Changing a minibinder against a Cannabis sativa DUF4283 domain-containing protein

Target sequence: MNLVENAVEDFSLDLVPNDINAKGTIRRTLAGKFFSKRKVFNGKLRSILTQMWNVHPGWRLQEIQNKIYIFRFSSETDALKVMSRGPWGPCGCFLLVTSMPDNGKWQSTDLQSVHLWVRLLGVPYRYITDENVGKIANRVGTLISADKTRVLVFCLFQV

Starting binder sequence: MPKKYLIEIVEIEDGKGKKKPAIAFATKDEDDPRKVNVLLLIKENGVLRPYVGVVDDEKDDVFKVKDSDGNDLDIEFKITKELKELIKEVKS

Folding the sequences together gives this model.
Amino acid sequence: MNLVENAVEDFSLDLVPNDINAKGTIRRTLAGKFFSKRKVFNGKLRSILTQMWNVHPGWRLQEIQNKIYIFRFSSETDALKVMSRGPWGPCGCFLLVTSMPDNGKWQSTDLQSVHLWVRLLGVPYRYITDENVGKIANRVGTLISADKTRVLVFCLFQV
Amino acid sequence: MPKKYLIEIVEIEDGKGKKKPAIAFATKDEDDPRKVNVLLLIKENGVLRPYVGVVDDEKDDVFKVKDSDGNDLDIEFKITKELKELIKEVKS
Repeated sequence: MNLVENAVEDFSLDLVPNDINAKGTIRRTLAGKFFSKRKVFNGKLRSILTQMWNVHPGWRLQEIQNKIYIFRFSSETDALKVMSRGPWGPCGCFLLVTSMPDNGKWQSTDLQSVHLWVRLLGVPYRYITDENVGKIANRVGTLISADKTRVLVFCLFQV
Repeated sequence: MPKKYLIEIVEIEDGKGKKKPAIAFATKDEDDPRKVNVLLLIKENGVLRPYVGVVDDEKDDVFKVKDSDGNDLDIEFKITKELKELIKEVKS
């Protein structure tokens, strides 16, 4: 069973549609919005993010509009690592990253959604239940999973 | 590393507080260690709108915010207990 299940999962990934090259590029690409009080030049931002992200070399940063960036990674694994561990705080500012929109048109939709781990504050411990955590998280987004021990939720938020 | 929380904030409107749920992120200010930068994402008409502020909780009871483009807004938020906890965790 386990060997067959592993093979089926691997084989299912191989059955992705014929546009896999286009999807592979999208899956290695993140869009980002940078929130800062002042201009931070791309060279400084790249230097800080290189140390912060600890991903394979060869990733690229391009500012495509004021404070809007595209990040192209060497692998989908690196892109997922950066997306799932956001937001980021380079230079004491904020960088929100998300996957490229399904249509690939980042210019028309900016950042449509973001996955975030957030901590719940102000919730008494006796109310930390699956039901209540779900109710609280769904007021601002869509709950994906929760870590009740650390009082964290992983949510999809529409931006 | 920004600290991030789902909190309830209070917007000051005509001297009255209006409670709103928000996702709050905070990071140390690069230039002034007494200050903390705060990003608030507040759900308005089904969309999260970003607001950026700078807080010195030793001097301020309220703070003003800017939009994502850096424009000053005439919007004030109260530095609530929950926000003070976030700020405290960010300061070393």

All structures and binding outcomes described here were computed, and none was measured.

1. L41P replaced a binder strand residue that rested against the target's Leu96. The predicted outcome, compared with the template (the best design so far, here the starting binder), was a large loss. The variant could not be placed on the target with confidence. Proline lacks a backbone NH and probably disrupted the strand.

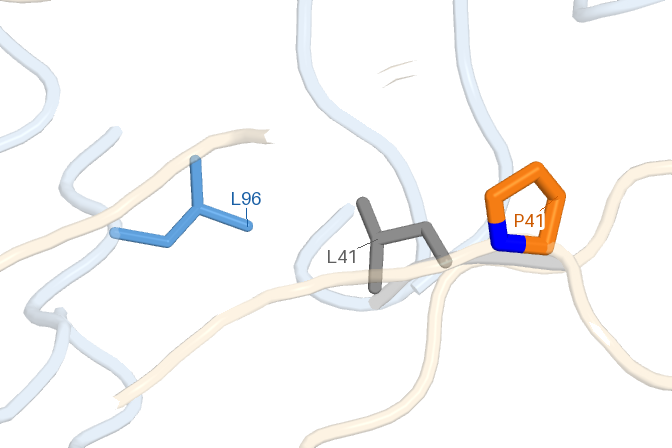
L41P beside target Leu96, with the old side chain gray, the new one orange and the target blue. Throughout, dashed lines are the polar contacts of just the one model drawn; the text goes by what most predictions agree on, which may be fewer bonds.

2. T27Q+S68D+D69N changed binder strand residue Thr27, which touched target Gly92 and Phe94, and loop residues Ser68, which contacted target Lys33 and Phe35, and Asp69, which grazed target Lys67. The takeaway was that predicted binding improved, and this variant became the template. In a shifted pose, Gln27 hydrogen-bonded to the target backbone at Gly92 and Cys93, Asp68 met target Arg38 and Lys67, and Asn69 brushed target Lys37. Glutamine's longer reach may have helped, although no change was tested alone.

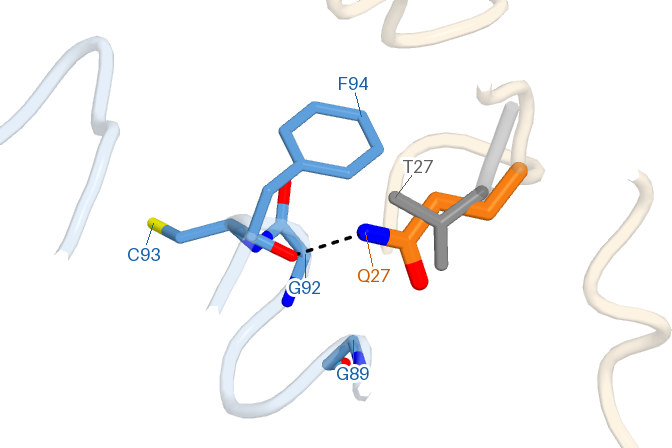
T27Q with target Gly89, Gly92, Cys93 and Phe94.

3. L39F enlarged a binder strand residue lying against target Phe35 and Phe94. Given this change, the variant was expected to fall far short of the template in binding. Phe39 kept both partners and added target Leu96, so the contacts alone did not explain the loss. A rigid ring may have fitted this site less comfortably than leucine.

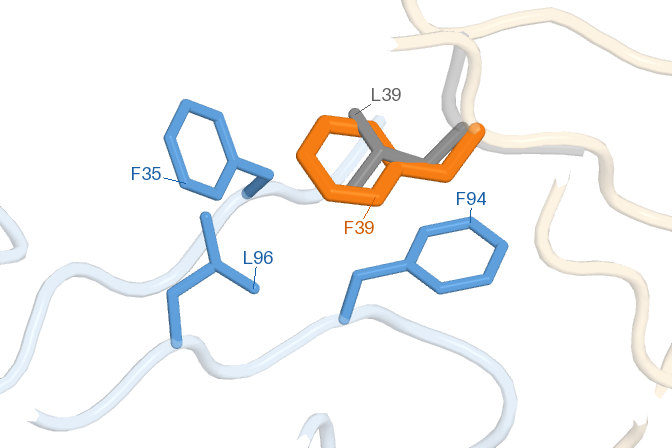
L39F with target Phe35, Phe94 and Leu96.

4. D29Q+L48K+D68S altered binder Asp29, salt-bridged to target Lys37; Leu48, which touched target Phe157 and paired backbones with Gln158; and Asp68, which met target Arg38 and Lys67. Against the template, the computed outcome was a large loss. No reliable pose emerged. Removing a charge pair and putting lysine at a hydrophobic contact were both plausible causes.

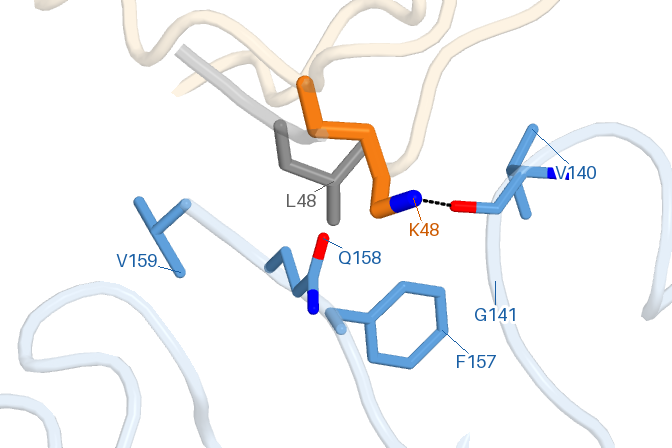
L48K with target Val140, Gly141, Phe157, Gln158 and Val159.

5. L6T+P50A+V52F changed the binder's strands where Leu6 touched target Arg119 and where Pro50 and Val52 touched target Phe35. The upshot was that modelled binding deteriorated. Thr6 only skimmed Arg119 and Ala50 stayed on Phe35, while Phe52 also reached target Ser36, Lys37 and Phe94. The ring's wider contact may not have offset weaker packing at binder position 6 and lost polar bonds to target Arg139.

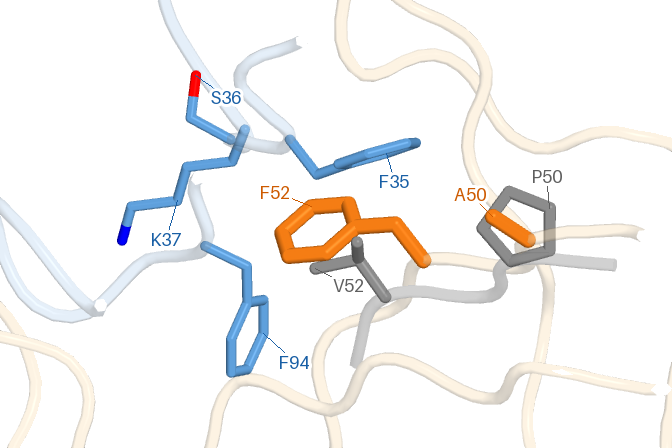
V52F and P50A with target Phe35, Ser36, Lys37 and Phe94.

6. Y5L replaced a binder loop tyrosine that leaned on target Trp88 and Gly89. With this change, the variant was expected to surpass the template in binding by a wide margin, and it was carried forward. Leu5 nestled against target Trp88 and Phe94, while binder Glu30 gained a salt bridge to target Arg38. A compact, nonpolar side chain probably suited this aromatic patch better than tyrosine's long, hydroxyl-tipped one.

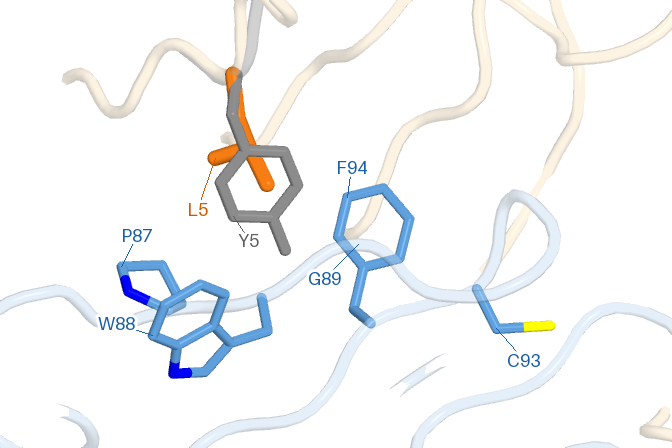
Y5L with target Pro87, Trp88, Gly89, Cys93 and Phe94.

7. L39W returned to the binder leucine touching target Phe35 and Phe94. The predicted result, relative to the template, was a large loss. No dependable model of the complex was obtained. Together with L39F, this suggested that the site had too little room for an aromatic side chain, however hydrophobic its surroundings.

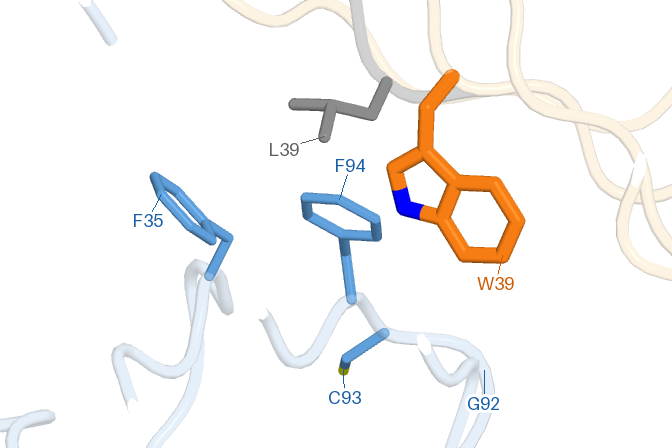
L39W with target Phe35, Gly92, Cys93 and Phe94.

8. V38P+L48N changed binder strand residues Val38, which grazed target Phe94, and Leu48, which lay against target Phe157. In the model, binding deteriorated sharply. The pose moved and Pro38 made no lasting contact. Asn48 hydrogen-bonded to the target backbone at Val140 and Gln158 but left Phe157. Proline may have distorted its strand, and polar bonds may have been a poor substitute for leucine's packing.

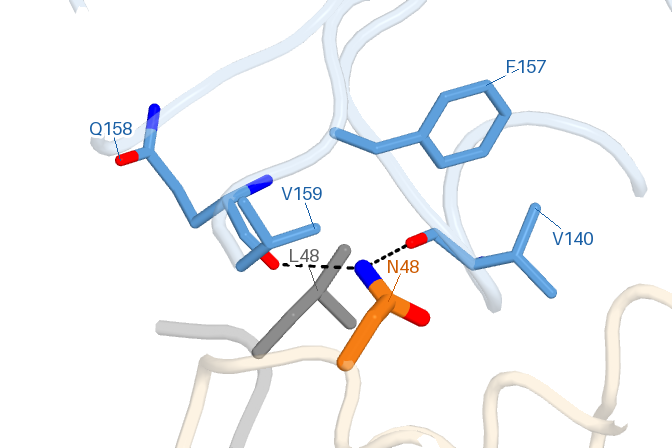
L48N with target Val140, Phe157, Gln158 and Val159.

9. P21T exchanged a binder strand proline that touched Arg139 on a target helix. Given this change, the variant was expected to bind less well than the template. Thr21 touched target Arg139 and Val140, but binder Lys43 lost its hydrogen bond to the Arg139 backbone. That bond may have been worth more than the added packing.

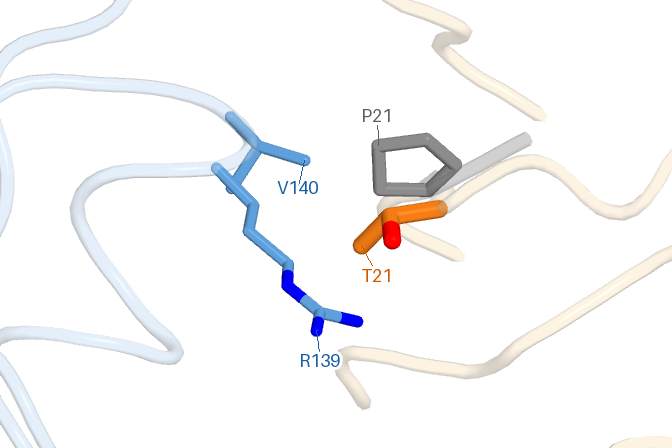
P21T with target Arg139 and Val140.

10. I23Y replaced a binder strand residue in contact with target Val140 and Phe157. With the template as the reference, the computed outcome was a large loss. Tyr23 touched target Leu116, Val118, Val140 and Cys155, but no longer Phe157. This nonpolar patch probably accommodated a bulky ring and its hydroxyl poorly, despite the broader contact.

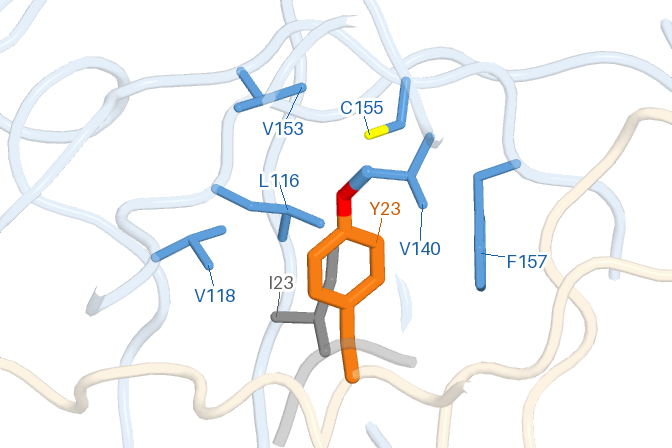
I23Y with target Leu116, Val118, Val140, Val153, Cys155 and Phe157.

11. F25L+L39V+D68N changed binder Phe25, which covered target Pro87, Phe94, Leu96 and Leu116; Leu39, on target Phe35 and Phe94; and Asp68, by now salt-bridged to target Lys67. The takeaway was that predicted binding worsened. Leu25 retained only Phe94, Val39 kept both partners, and Asn68 still touched Lys67 but without the salt bridge. Shrinking neighbouring hydrophobic residues together may have left a gap, and the lost charge may also have mattered.

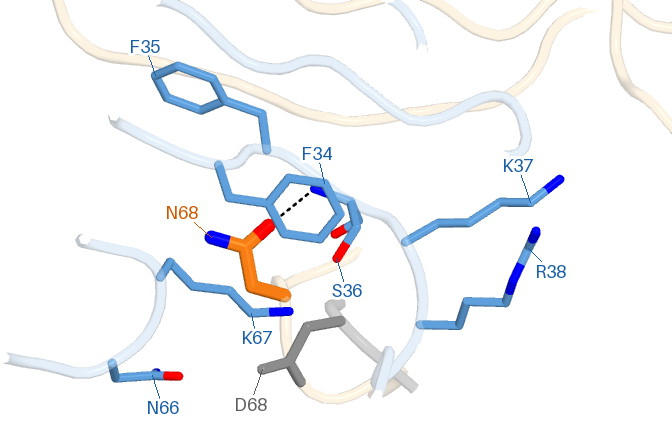
D68N with target Phe34 through Arg38, Asn66 and Lys67.

12. I7V+F25L trimmed binder Ile7, which touched target Pro87 and Val118 and paired backbones with Arg119, along with the same Phe25. Given these changes, the variant was expected to outdo the template in binding, and it took over that role. Val7 preserved isoleucine's contacts, Leu25 touched target Pro87 and Phe94, and binder Leu39 reached target Leu96. Binder Asp29 and Asp31 also gained salt bridges to target Arg38. Smaller side chains may have let the surfaces settle together, and F25L alone now seemed unlikely to explain the previous loss.

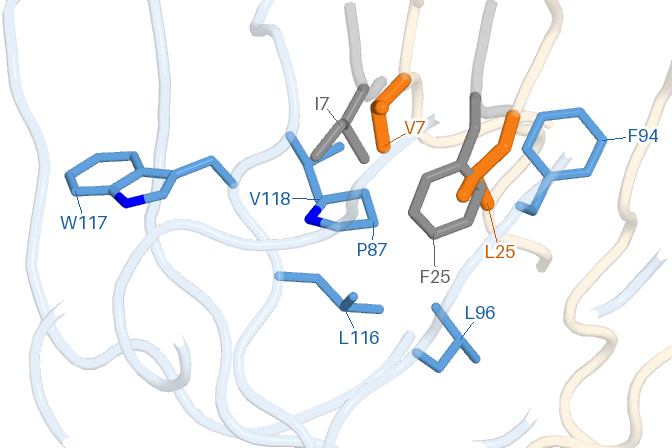
I7V and F25L with target Pro87, Phe94, Leu96 and Leu116 through Val118.

13. K3P+P21L changed binder Lys3, a loop residue without a stable target contact, and Pro21, which rested on target Arg139. The predicted outcome against the template was a wash, and the template was kept. Pro3 likewise found no lasting partner, and Leu21 still touched Arg139. Unlike threonine, leucine apparently left the nearby contacts undisturbed.

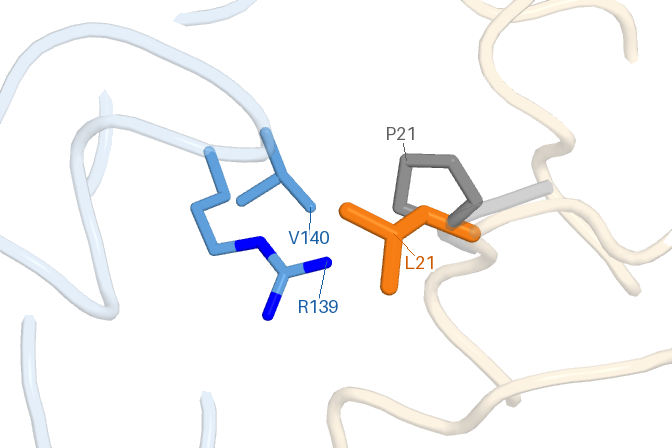
P21L with target Arg139 and Val140.

14. N37Q+K43I altered binder strand residues that hydrogen-bonded to the target backbone, Asn37 at Gly92 and Lys43 at Arg139. Here, computed binding deteriorated greatly. Gln37 lay against target Phe94 and Ile43 against target Val140, with both hydrogen bonds gone. Glutamine may have been too long for the first bond, and isoleucine's side chain could not donate the second, but their separate costs remained unknown.

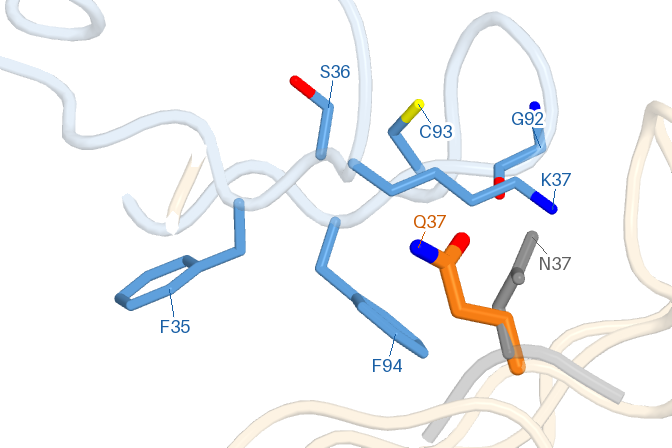
N37Q with target Phe35 through Lys37 and Gly92 through Phe94.

15. A26P+E89K changed binder strand residue Ala26, which brushed target Phe94, and helix residue Glu89, salt-bridged to target Arg119. With both changes, the variant was expected to bind far less well than the template. Pro26 had no stable contact, Lys89 only grazed target Leu121, and binder Glu8 also lost its salt bridge to Arg119. Charge repulsion, a proline-strained strand or both could have been responsible.

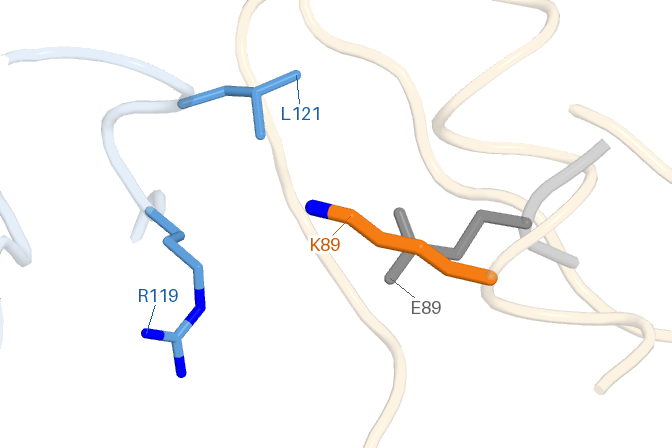
E89K with target Arg119 and Leu121.

16. K43I+V47F replaced binder Lys43, bonded to the backbone of target Arg139, and strand residue Val47, which touched target Leu111, Phe157 and Gln158. Compared with the template, the modelled outcome was a large loss. Ile43 scarcely reached target Val140, and Phe47 retained only Gln158. The ring may not have fitted valine's niche. K43I had now featured in two large losses, making it suspect, though it was never tested alone.

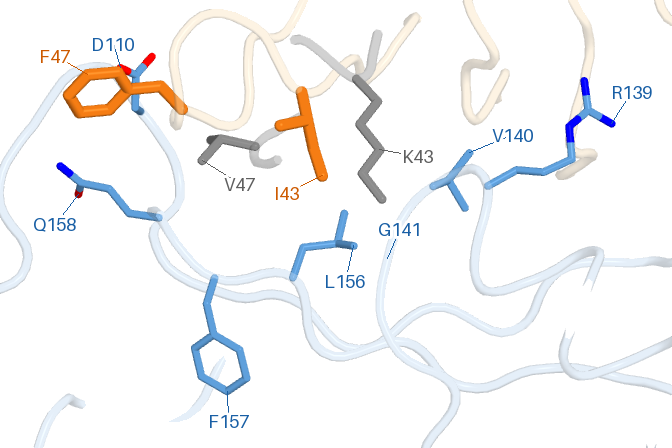
V47F and K43I with target residues including Arg139, Val140, Phe157 and Gln158.

17. V7T+E8N+D67F changed binder Val7, on target Pro87 and Val118; Glu8, salt-bridged to target Arg119; and loop residue Asp67, which skimmed target Ser36. The upshot was that predicted binding declined. Thr7 lost Pro87, Asn8 traded the salt bridge for a hydrogen bond to the backbone of target Leu121, and Phe67 found no steady partner. The binder strand probably benefited from a nonpolar residue at 7, a negative charge at 8, or both.

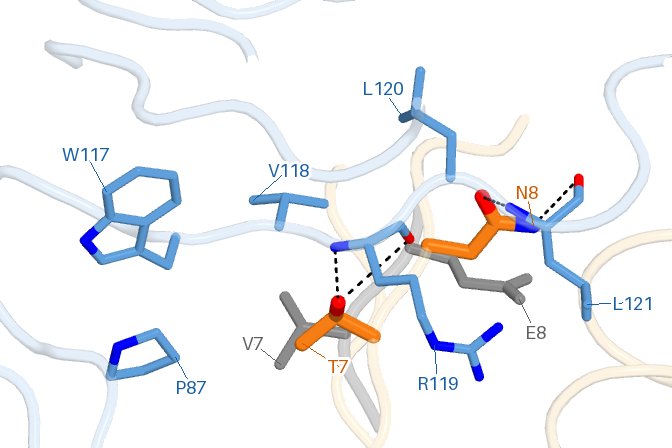
E8N and V7T with target Pro87 and Trp117 through Leu121.

18. L25A+D68S+E76P changed binder Leu25, on target Pro87 and Phe94; Asp68, on target Lys67; and Glu76, a strand residue with no lasting target contact. Given these changes, the variant was expected to fall short of the template in binding. Ala25 kept only Phe94, Ser68 touched target Val159, and Pro76 remained unengaged. Alanine may have been too small, although the lost Lys67 contact or the strand proline could also have contributed.

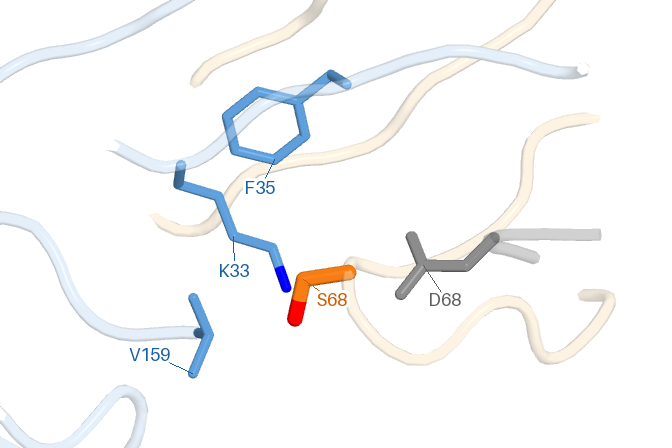
D68S, with the old binder laid onto the new pose, near target Lys33, Phe35 and Val159.

The best design overall was variant 12, which carried Y5L+I7V+F25L+T27Q+S68D+D69N. It was predicted to bind far better than the starting binder, with a confidently modelled interface.

Final binder sequence: MPKKLLVEIVEIEDGKGKKKPAIALAQKDEDDPRKVNVLLLIKENGVLRPYVGVVDDEKDDVFKVKDDNGNDLDIEFKITKELKELIKEVKS

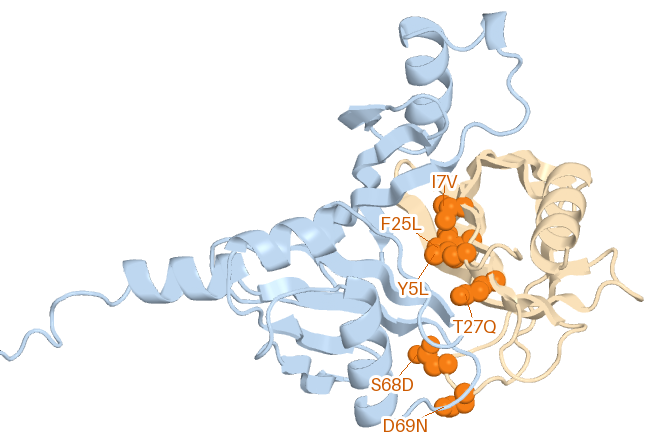
The final complex, with the target pale blue, the binder pale orange and side chains that differ from the start as orange spheres.

Against this target, the predictions favored medium-sized aliphatic side chains at the hydrophobic center. Binder Leu5, Leu25, Leu39 and Leu41 covered target Phe35, Pro87, Trp88, Phe94 and Leu96, with Y5L the only gain traced to a single change. Binder Val7 and Ile23 met target Val118, while binder Val47 and Leu48 met target Phe157. Val7 and Leu48 also paired their backbones with target strands.

Around that center, the favored designs had binder Gln27, Asn37 and Lys43 hydrogen-bonding to the target backbone. They also set acidic residues against the target's basic ones: binder Glu8 and Glu89 at Arg119, binder Asp29 and Asp31 at Arg38, and binder Asp68 near Lys67. These polar preferences were less certain, because they came from combined changes.

The predictions disfavored the aromatic residues tried at binder positions 23 and 39, even where contacts were added. They also went against variants that introduced proline into a strand, made position 48 polar, or removed the hydrogen-bonding side chain at 43.